The starting design was a 65-residue minibinder set against a gammaproteobacterial protein of the lipopolysaccharide kinase (Kdo/WaaP) family, where it lay across a helix and a nearby loop. The structures and effects on binding described here were predicted by computer, not measured.

Target: MKHYIAEKWRDILVFNDLDSYEKVWALKADWFEEPNYRRGGWSGVSRVELKLPLGGSVGVFLKRQEDHVTRTLGHPIKGFSTFAREFNVIRAFQQHNIPSLEVVFFEQWKQDGHQRAFIMTEELSGYAPLSSEDYRMGSALLANEQQKTALFEKLAELLHSMHKHKFQHNCLYPKHVFAKQLATGGVDLRVIDLEKVKKVLTKKQAMYRDLDTLLRHAKTWSDEDKLAFYKTYQGESYLSSASKRLWNKLNKK

Starting design: KRRVKYKYMKNKKLTKEEFLKNLKKLARKLGLDSDVSEAEILEQLEEKGVVKKDKDGNYTFKFFE

Folding the sequences together gives this model.
């Protein structure tokens, strides 16, 4: 939990002199977003280009934090970084074959009375979020029923991969689902923003919460599109009475 | 042809000199012999699983594909 380097990334990190936590922490990179100064500390995100030995480069995102720990009322958790929680969820998703991000390098340590951590994750090159113009209903990628059905099947598959293990994403907006068109045909999907994932008591609880968030924010989906996706998720061409009652709750305005 | 194995190199336009320099740097950092020919460096990297040789004899970095 305190140290992790993905084996497939090790040689790239070595080539870039970033295979030690000291060098990663000291890396000079512009902030990709303004740093967050909360919880008595700070955190920030940078995009970093890693050179490849045979030419080219790959992008990674480096999140760094100092003294940015989670506390709860009555039982404060000292020394537990928010990135350690995120790292654990990403690894759990990987272990359950739930498509998400790869962790490249994770470290947490104490230095000079400060709690420090970073998490480096892959950049999803060639992917676009479902909230993008490329994935609006009626776009070139979603112009006909066959294209919509293909997306809905992969999206249902992704959500089932989480929900069958009772993981509730808890932040399942279209902008957090990334899609890439495959050269072999079809679409690949990845889910991101796993900071608020939690394990819940039932598959139905996880399903309801995540479908509610997704469908309410799928702004270019018609009511017919949303129903078609729901039927795909349930695996029911004609909704059972239970599925229909649940749909009425999801579709209620 | 060799397009697939040097896909990223094509976009970055590495010279022969830069390519060899990169190989020597990587070999040195991995504790391998860097004072040998380019071919010998690539063989060492292949044995360590860092690069792969395709059917046409071209090398690609194992990370891709």
């Amino acid at each position: 939990m305190k140290h992790y380097i993905a084996e497939k990334w090790r040689d790239i990190l070595v080539f870039n002199d970033l295979d030690s936590y000291e060098k990663v922490w000291a890396l000079k990179a512009d902030w990709f977003e303004e740093p967050n100064y909360r919880r008595g500390g700070w955190s920030g995100v940078s995009r970093v280009e890693l050179k490849l030995p045979l030419g080219g480069s790959v992008g990674v995102f480096l999140k760094r934090q100092e003294d940015h720990v989670t506390r709860t009322l009555g039982h404060p958790i000292k020394g537990f970084s928010t990135f350690a929680r995120e790292f654990n969820v990403i690894r759990a998703f990987q272990q359950h074959n739930i498509p998400s991000l790869e962790v490249v390098f994770f470290e947490q340590w104490k230095q000079d009375g400060h709690q420090r951590a970073f998490i480096m994750t892959e950049e999803l090159s060639g992917y676009a979020p479902l909230s993008s113009e490329d994935y609006r209903m009626g776009s070139a990628l979603l112009a006909n029923e066959q294209q919509k059905t293909a997306l809905f099947e992969k999206l249902a598959e992704l959500l089932h991969s989480m929900h069958k293990h009772k993981f509730q994403h808890n932040c399942l907006y279209p902008k957090h689902v990334f899609a890439k068109q495959l050269a072999t045909g079809g679409v690949d999907l990845r889910v991101i923003d796993l900071e608020k994932v939690k394990k819940v008591l039932t598959k139905k609880q996880a399903m309801y919460r995540d479908l509610d968030t997704l469908l309410r924010h799928a702004k270019t989906w018609s009511d017919e599109d949303k129903l078609a996706f729901y039927k795909t998720y349930q695996g029911e061409s004609y909704l059972s009475s239970a599925s229909k009652r649940l749909w009425n709750k999801l579709n209620k305005k | 042809k060799r397009r697939v194995k040097y896909k990223y190199m094509k976009n970055k336009k590495l010279t022969k000199e830069e390519f060899l320099k990169n190989l020597k740097k990587l070999a040195r950092k991995l504790g391998l012999d860097s004072d040998v020919s380019e071919a010998e460096i690539l063989e060492q990297l292949e044995e360590k699983g860092v690069v792969k040789k395709d059917k046409d004899g071209n090398y690609t970095f194992k990370f891709f594909e």

The binder's first helix placed Asn22, Lys25 and Leu26 on target Phe15, while its Lys29 formed a salt bridge with target Asp17. Binder Leu14, Phe19 and Phe61 gathered around Leu54 in the target's loop. Near the binder's C-terminus, Phe63 rested on target Lys8, Trp9 and Ile12, and Phe64 on target Leu52 and Val58.

The first variant, L14Q/V50A/F61E, was far inferior to the start by the score. No reliable pose emerged. Binder Leu14 had covered target Leu54 and Gly55, Val50 had met target Asp11, and the Phe61 ring had lain on target Ile12, Pro53 and Leu54. A polar amide and a carboxylate probably suited that greasy surface poorly.

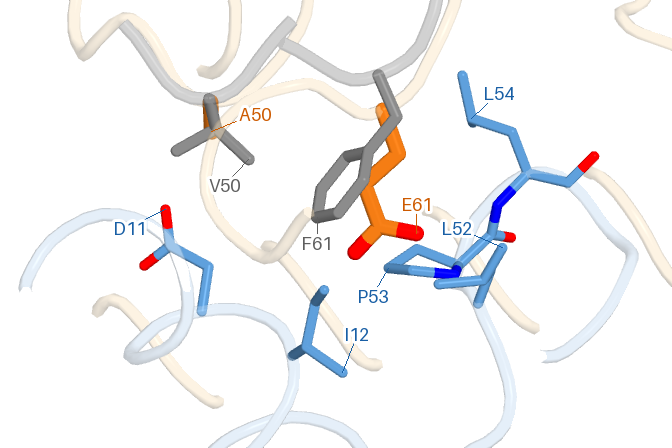
F61E and V50A overlaid on the earlier pose near target Asp11, Ile12 and Leu54, with old side chains gray, new ones orange and target residues blue. The close-ups each come from a single predicted structure, whose polar contacts are dashed; some don't hold up in repeat predictions, and the text doesn't count them.

V4I/Y8N/F19L proved superior by the score and became the current lead. Binder Leu19 kept the contact that phenylalanine had made with target Leu54, so an aliphatic side chain sufficed there. Positions 4 and 8 made no lasting contact before or after, but binder Tyr6 now reached Leu54 too. That extra packing may have helped, though no single change could be credited.

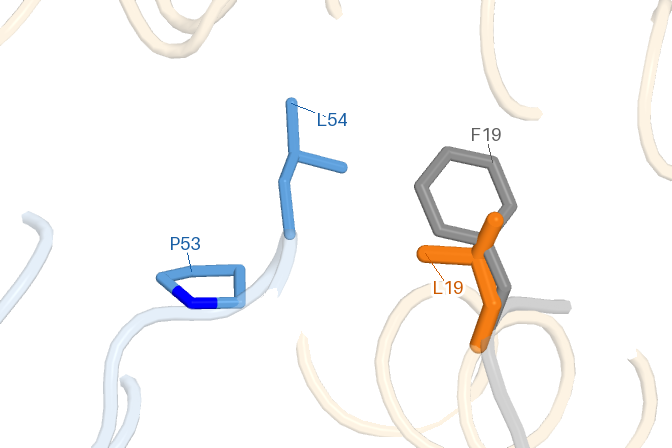
F19L beside target Pro53 and Leu54.

Next came K25N/L26F/F61L, which scored far below the current lead. Binder Lys25 had packed on target Phe15, hydrogen-bonded to its backbone and paired with target Asp17; asparagine is shorter and uncharged. The other changes reshaped the side chains at binder positions 26 and 61, both against target Pro53. Without a dependable pose, their effects could not be separated.

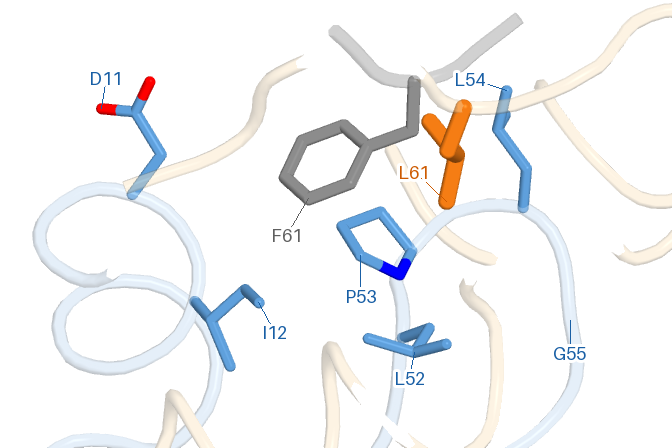
F61L on the earlier pose, near target Ile12, Pro53 and Leu54.

With K12P/L26M/L30A, the score was also far inferior, and the binder's placement was uncertain. Binder Lys12 had only grazed target Gly55 and Gly56, and Leu30 had brushed target Asp11 and Val14, whereas Leu26 sat on target Phe15 and Pro53. Flexible methionine may have filled that space less well, or proline may have constrained the binder's loop.

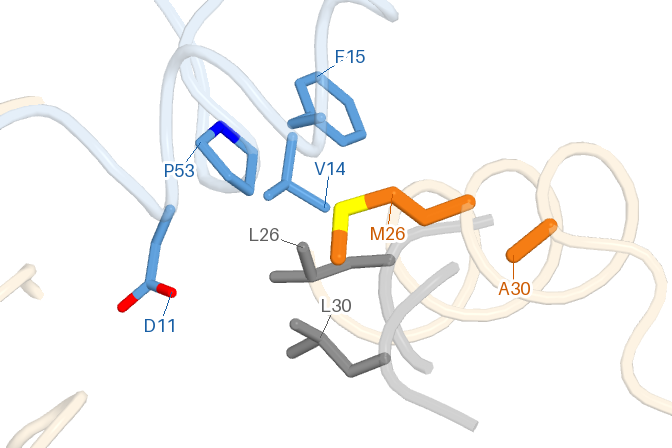
L26M and L30A on the earlier pose, with target Val14, Phe15 and Pro53.

L14D/L30N fell far short of the current lead. Two binder leucines became polar, one from the contact with target Leu54 and Gly55, the other from the fringe near target Val14, and the model could not settle on a pose. Burying aspartate against a leucine costs hydration without offering a partner, which made position 14 a plausible cause.

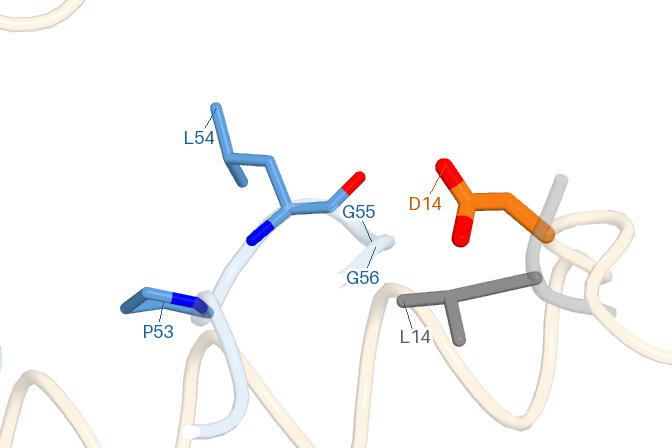
L14D on the earlier pose, beside target Leu54 and Gly55.

For L23A/Y59F/F63L, the score was much worse. Binder Leu23 and Tyr59 had been marginal neighbors of target Leu54, while Phe63 had spread over target Lys8, Trp9 and Ile12. Leucine lacks that broad, flat face, and alanine at 23 may have loosened the binder's own core. The resulting pose was unreliable.

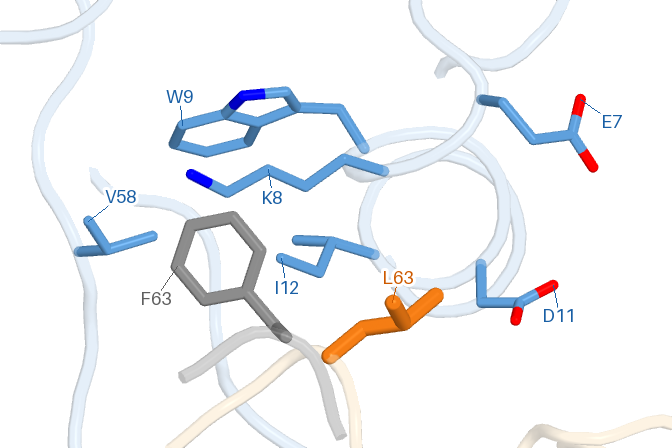
F63L near target Lys8, Trp9 and Ile12.

Y6H/F61A/F64W was likewise far inferior by the score. It altered three aromatic contacts: binder Tyr6 on target Leu54, binder Phe61 across target Asp11, Ile12, Pro53 and Leu54, and binder Phe64 on target Leu52 and Val58. No trustworthy pose remained to inspect, but alanine would be expected to leave a hollow in the middle of the patch.

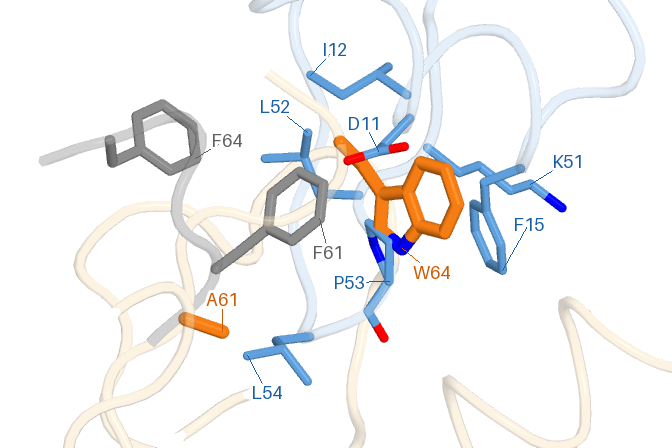
F61A and F64W on the earlier pose, with target Ile12, Leu52 and Leu54.

The pair N11Q/K12E gave a superior score and took over as the current lead, keeping the three earlier changes. Binder position 11 had no stable contact in either form, and Glu12 skimmed target Gly56 where lysine had skimmed both Gly55 and Gly56. These contacts did not explain the gain.

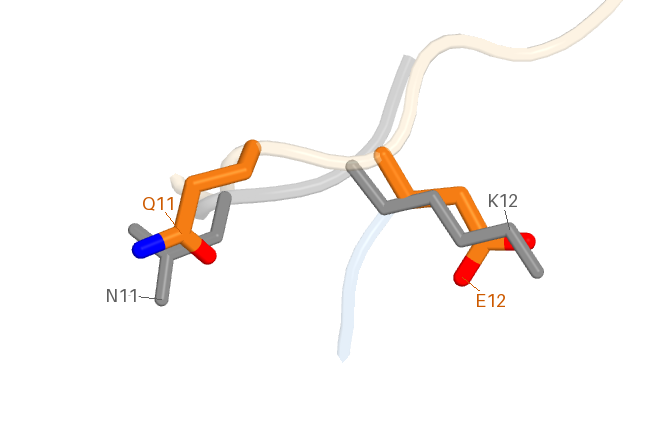
N11Q and K12E, with no target residue close enough to draw.

L26E/K29L/L30W came out far inferior, with no convincing pose. It put a charge where binder Leu26 had met target Phe15 and Pro53, and removed the charge with which binder Lys29 had paired with target Asp17. It also added a bulky indole near target Val14. The helix probably no longer matched the target's arrangement of greasy and acidic groups.

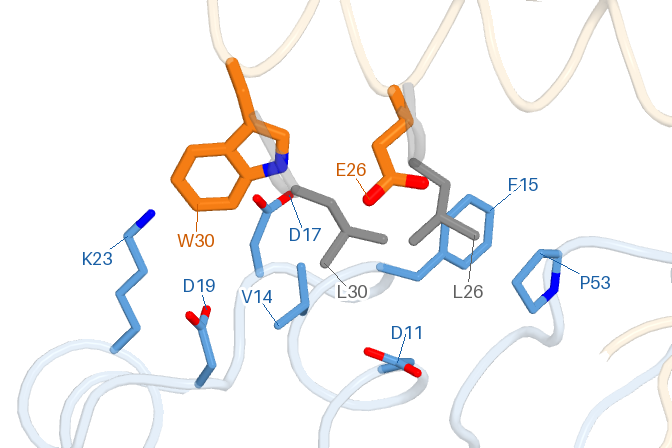
L30W and L26E on the earlier pose, near target Val14, Phe15 and Asp17.

The score dropped sharply for E12G/L19F/K25W, whose position on the target was unresolved. Phenylalanine at binder position 19 had already packed on target Leu54 in the starting design, so the other changes seemed likelier causes. Tryptophan could not reproduce binder Lys25's salt bridge with target Asp17, and glycine may have slackened the loop beside target Gly56.

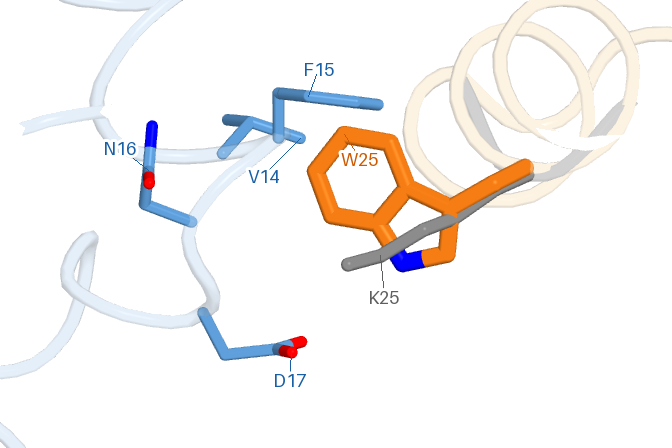
K25W on the earlier pose, beside target Phe15 and Asp17.

K29H/F61Y/F63Y was far inferior by the score as well. Histidine, shorter and mostly neutral, was a poor substitute for binder Lys29 opposite target Asp17. The tyrosines kept the rings of binder Phe61 and Phe63 but added hydroxyls near target Ile12, where they may have lacked room or partners. The prediction offered no firm pose to check this against.

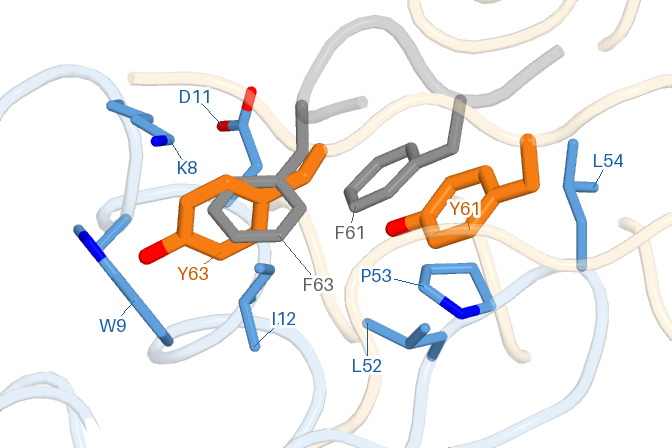
F61Y and F63Y on the earlier pose, with target Trp9, Ile12 and Leu54.

K1M/M9V/F61L was far superior by the score and became the current lead. The pose shifted. Binder Leu61 packed on target Leu52, Pro53 and Leu54, giving up the phenylalanine's contacts with target Asp11 and Ile12. Binder positions 1 and 9 had previously made no lasting contact; now Met1 brushed target Glu33 and the Val9 backbone hydrogen-bonded to target Ser125.

Unchanged residues joined in. Binder Lys5 packed on target Ala128 and formed a salt bridge with target Asp134, and binder Tyr6 reached the target's own Phe61. Engaging this second surface plausibly explained the gain. F61L had also appeared in a far inferior variant, so its effect could not be judged apart from its companions.

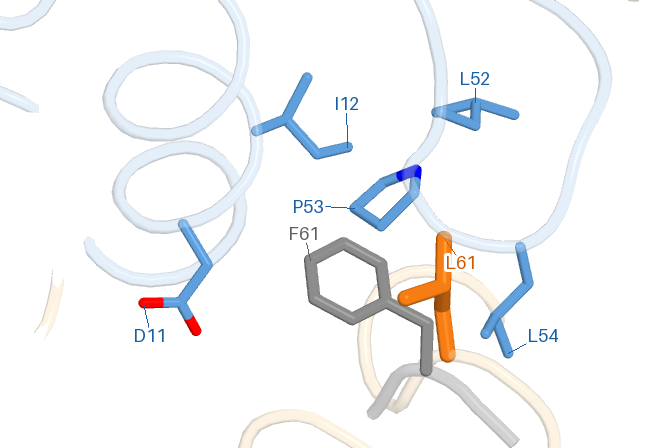
F61L among target Leu52, Pro53 and Leu54.

Against this new lead, Y6F/L26A/K29L scored far lower and had no reliable pose. Binder Tyr6 had nestled among target Phe61, Glu123, Leu124 and Phe178, with a backbone hydrogen bond to target Tyr127. Phenylalanine could in principle keep the ring packing and that bond. The other changes cut back the packing on target Phe15 and Pro53 and removed the charge facing target Asp17, so the lost hydroxyl was not necessarily responsible.

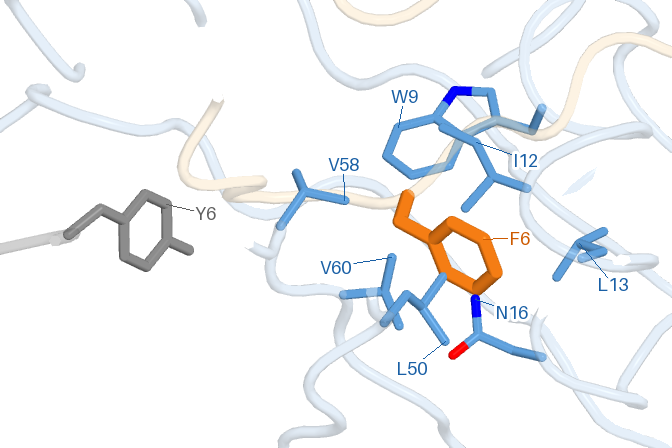
Y6F on the earlier pose, with target Leu50, Val58 and Val60.

N8Y/E12G/N22V, too, was far inferior by the score, leaving the placement in doubt. Binder Asn8 had lightly touched target Ser125 and Gly126, and Glu12 had rested on target Gly56. Binder Asn22 had packed on target Phe15 and Pro53 and hydrogen-bonded to the Pro53 backbone, a bond that valine's side chain cannot make.

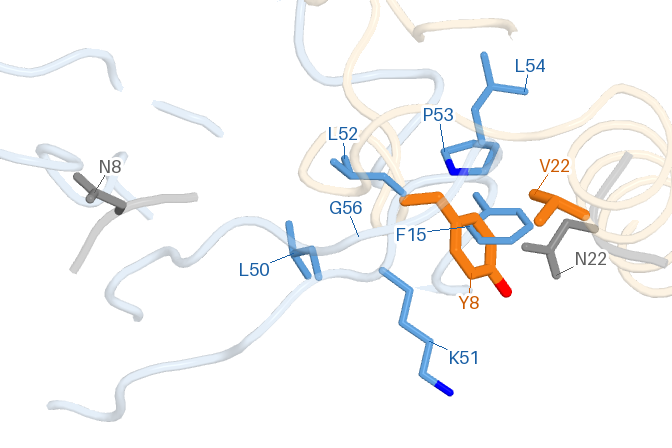
N22V and N8Y on the earlier pose, near target Phe15, Pro53 and Gly56.

I4V/K7A/N8Y scored about level with the current lead, which stayed in place. Binder Val4 lost isoleucine's faint contacts. Binder Ala7 packed on target Glu123 and Ser125 in place of lysine's backbone bonds to Ser125 and Gly126, while Tyr8 grazed target Val58, Gly59, Glu123 and Ser125. Binder Lys5 lost its contacts with target Ala128 and Asp134, and Tyr6 left target Phe61. This segment apparently had more than one workable arrangement, and the tolerance of N8Y here cast suspicion on E12G or N22V in the previous variant.

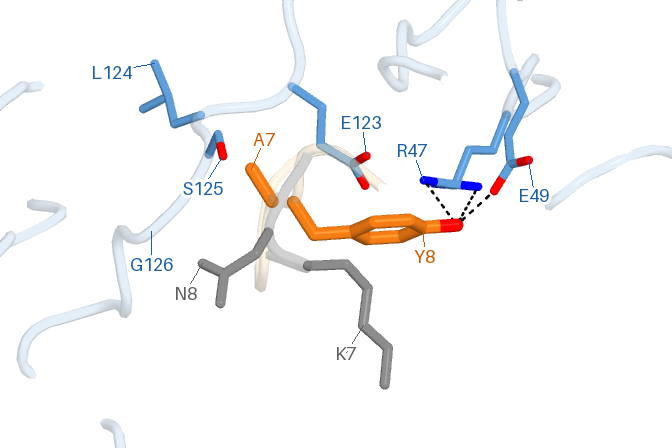
K7A and N8Y beside target Glu123, Ser125 and Gly126.

M1H/K25M/F63W was far inferior by the score, again without a credible pose. Binder Met1 had been only a slight neighbor of target Glu33. Methionine at 25 lacked lysine's amine for bonding to the target Phe15 backbone, and tryptophan may have been too large where binder Phe63 met target Lys8, Trp9 and Ile12.

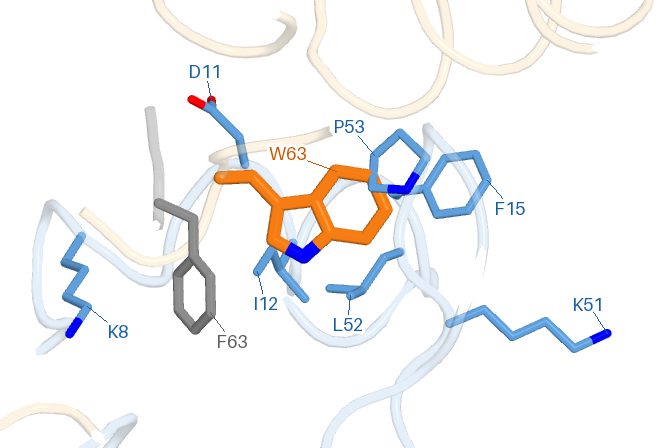
F63W on the earlier pose, near target Lys8, Ile12 and Phe15.

The best design overall therefore combined V4I/Y8N/F19L, N11Q/K12E and K1M/M9V/F61L. It was far superior to the start by the score, and its interface was predicted with confidence.

Final design: MRRIKYKNVKQEKLTKEELLKNLKKLARKLGLDSDVSEAEILEQLEEKGVVKKDKDGNYTLKFFE

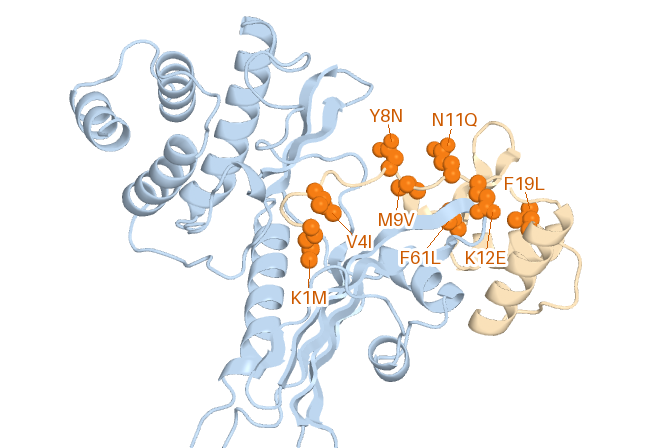
The final complex, with the target pale blue, the binder pale orange and side chains that differ from the start as orange spheres.

Because every variant carried several changes, the lessons for individual positions remain inferences. The predictions favored nonpolar cover for the target's Leu52, Pro53 and Leu54, supplied by binder leucines at 14, 19 and 61 and by Phe64. Around target Phe15 they favored binder Leu26 for packing, Asn22 and Lys25 for hydrogen bonds to the target backbone, and Lys29 opposite target Asp17. Binder Phe63 suited target Lys8, Trp9 and Ile12. They also favored an N-terminal segment running along target residues 123 to 128, with Tyr6 providing aromatic packing, although the exact contacts there and Lys5's salt bridge could vary.

The predictions argued against polar or charged side chains at binder positions 14 and 61, and against alanine at 61. Every variant that replaced binder Lys25, Leu26, Lys29 or Phe63 fared far worse, even with similar side chains, as did those with glycine or proline at 12.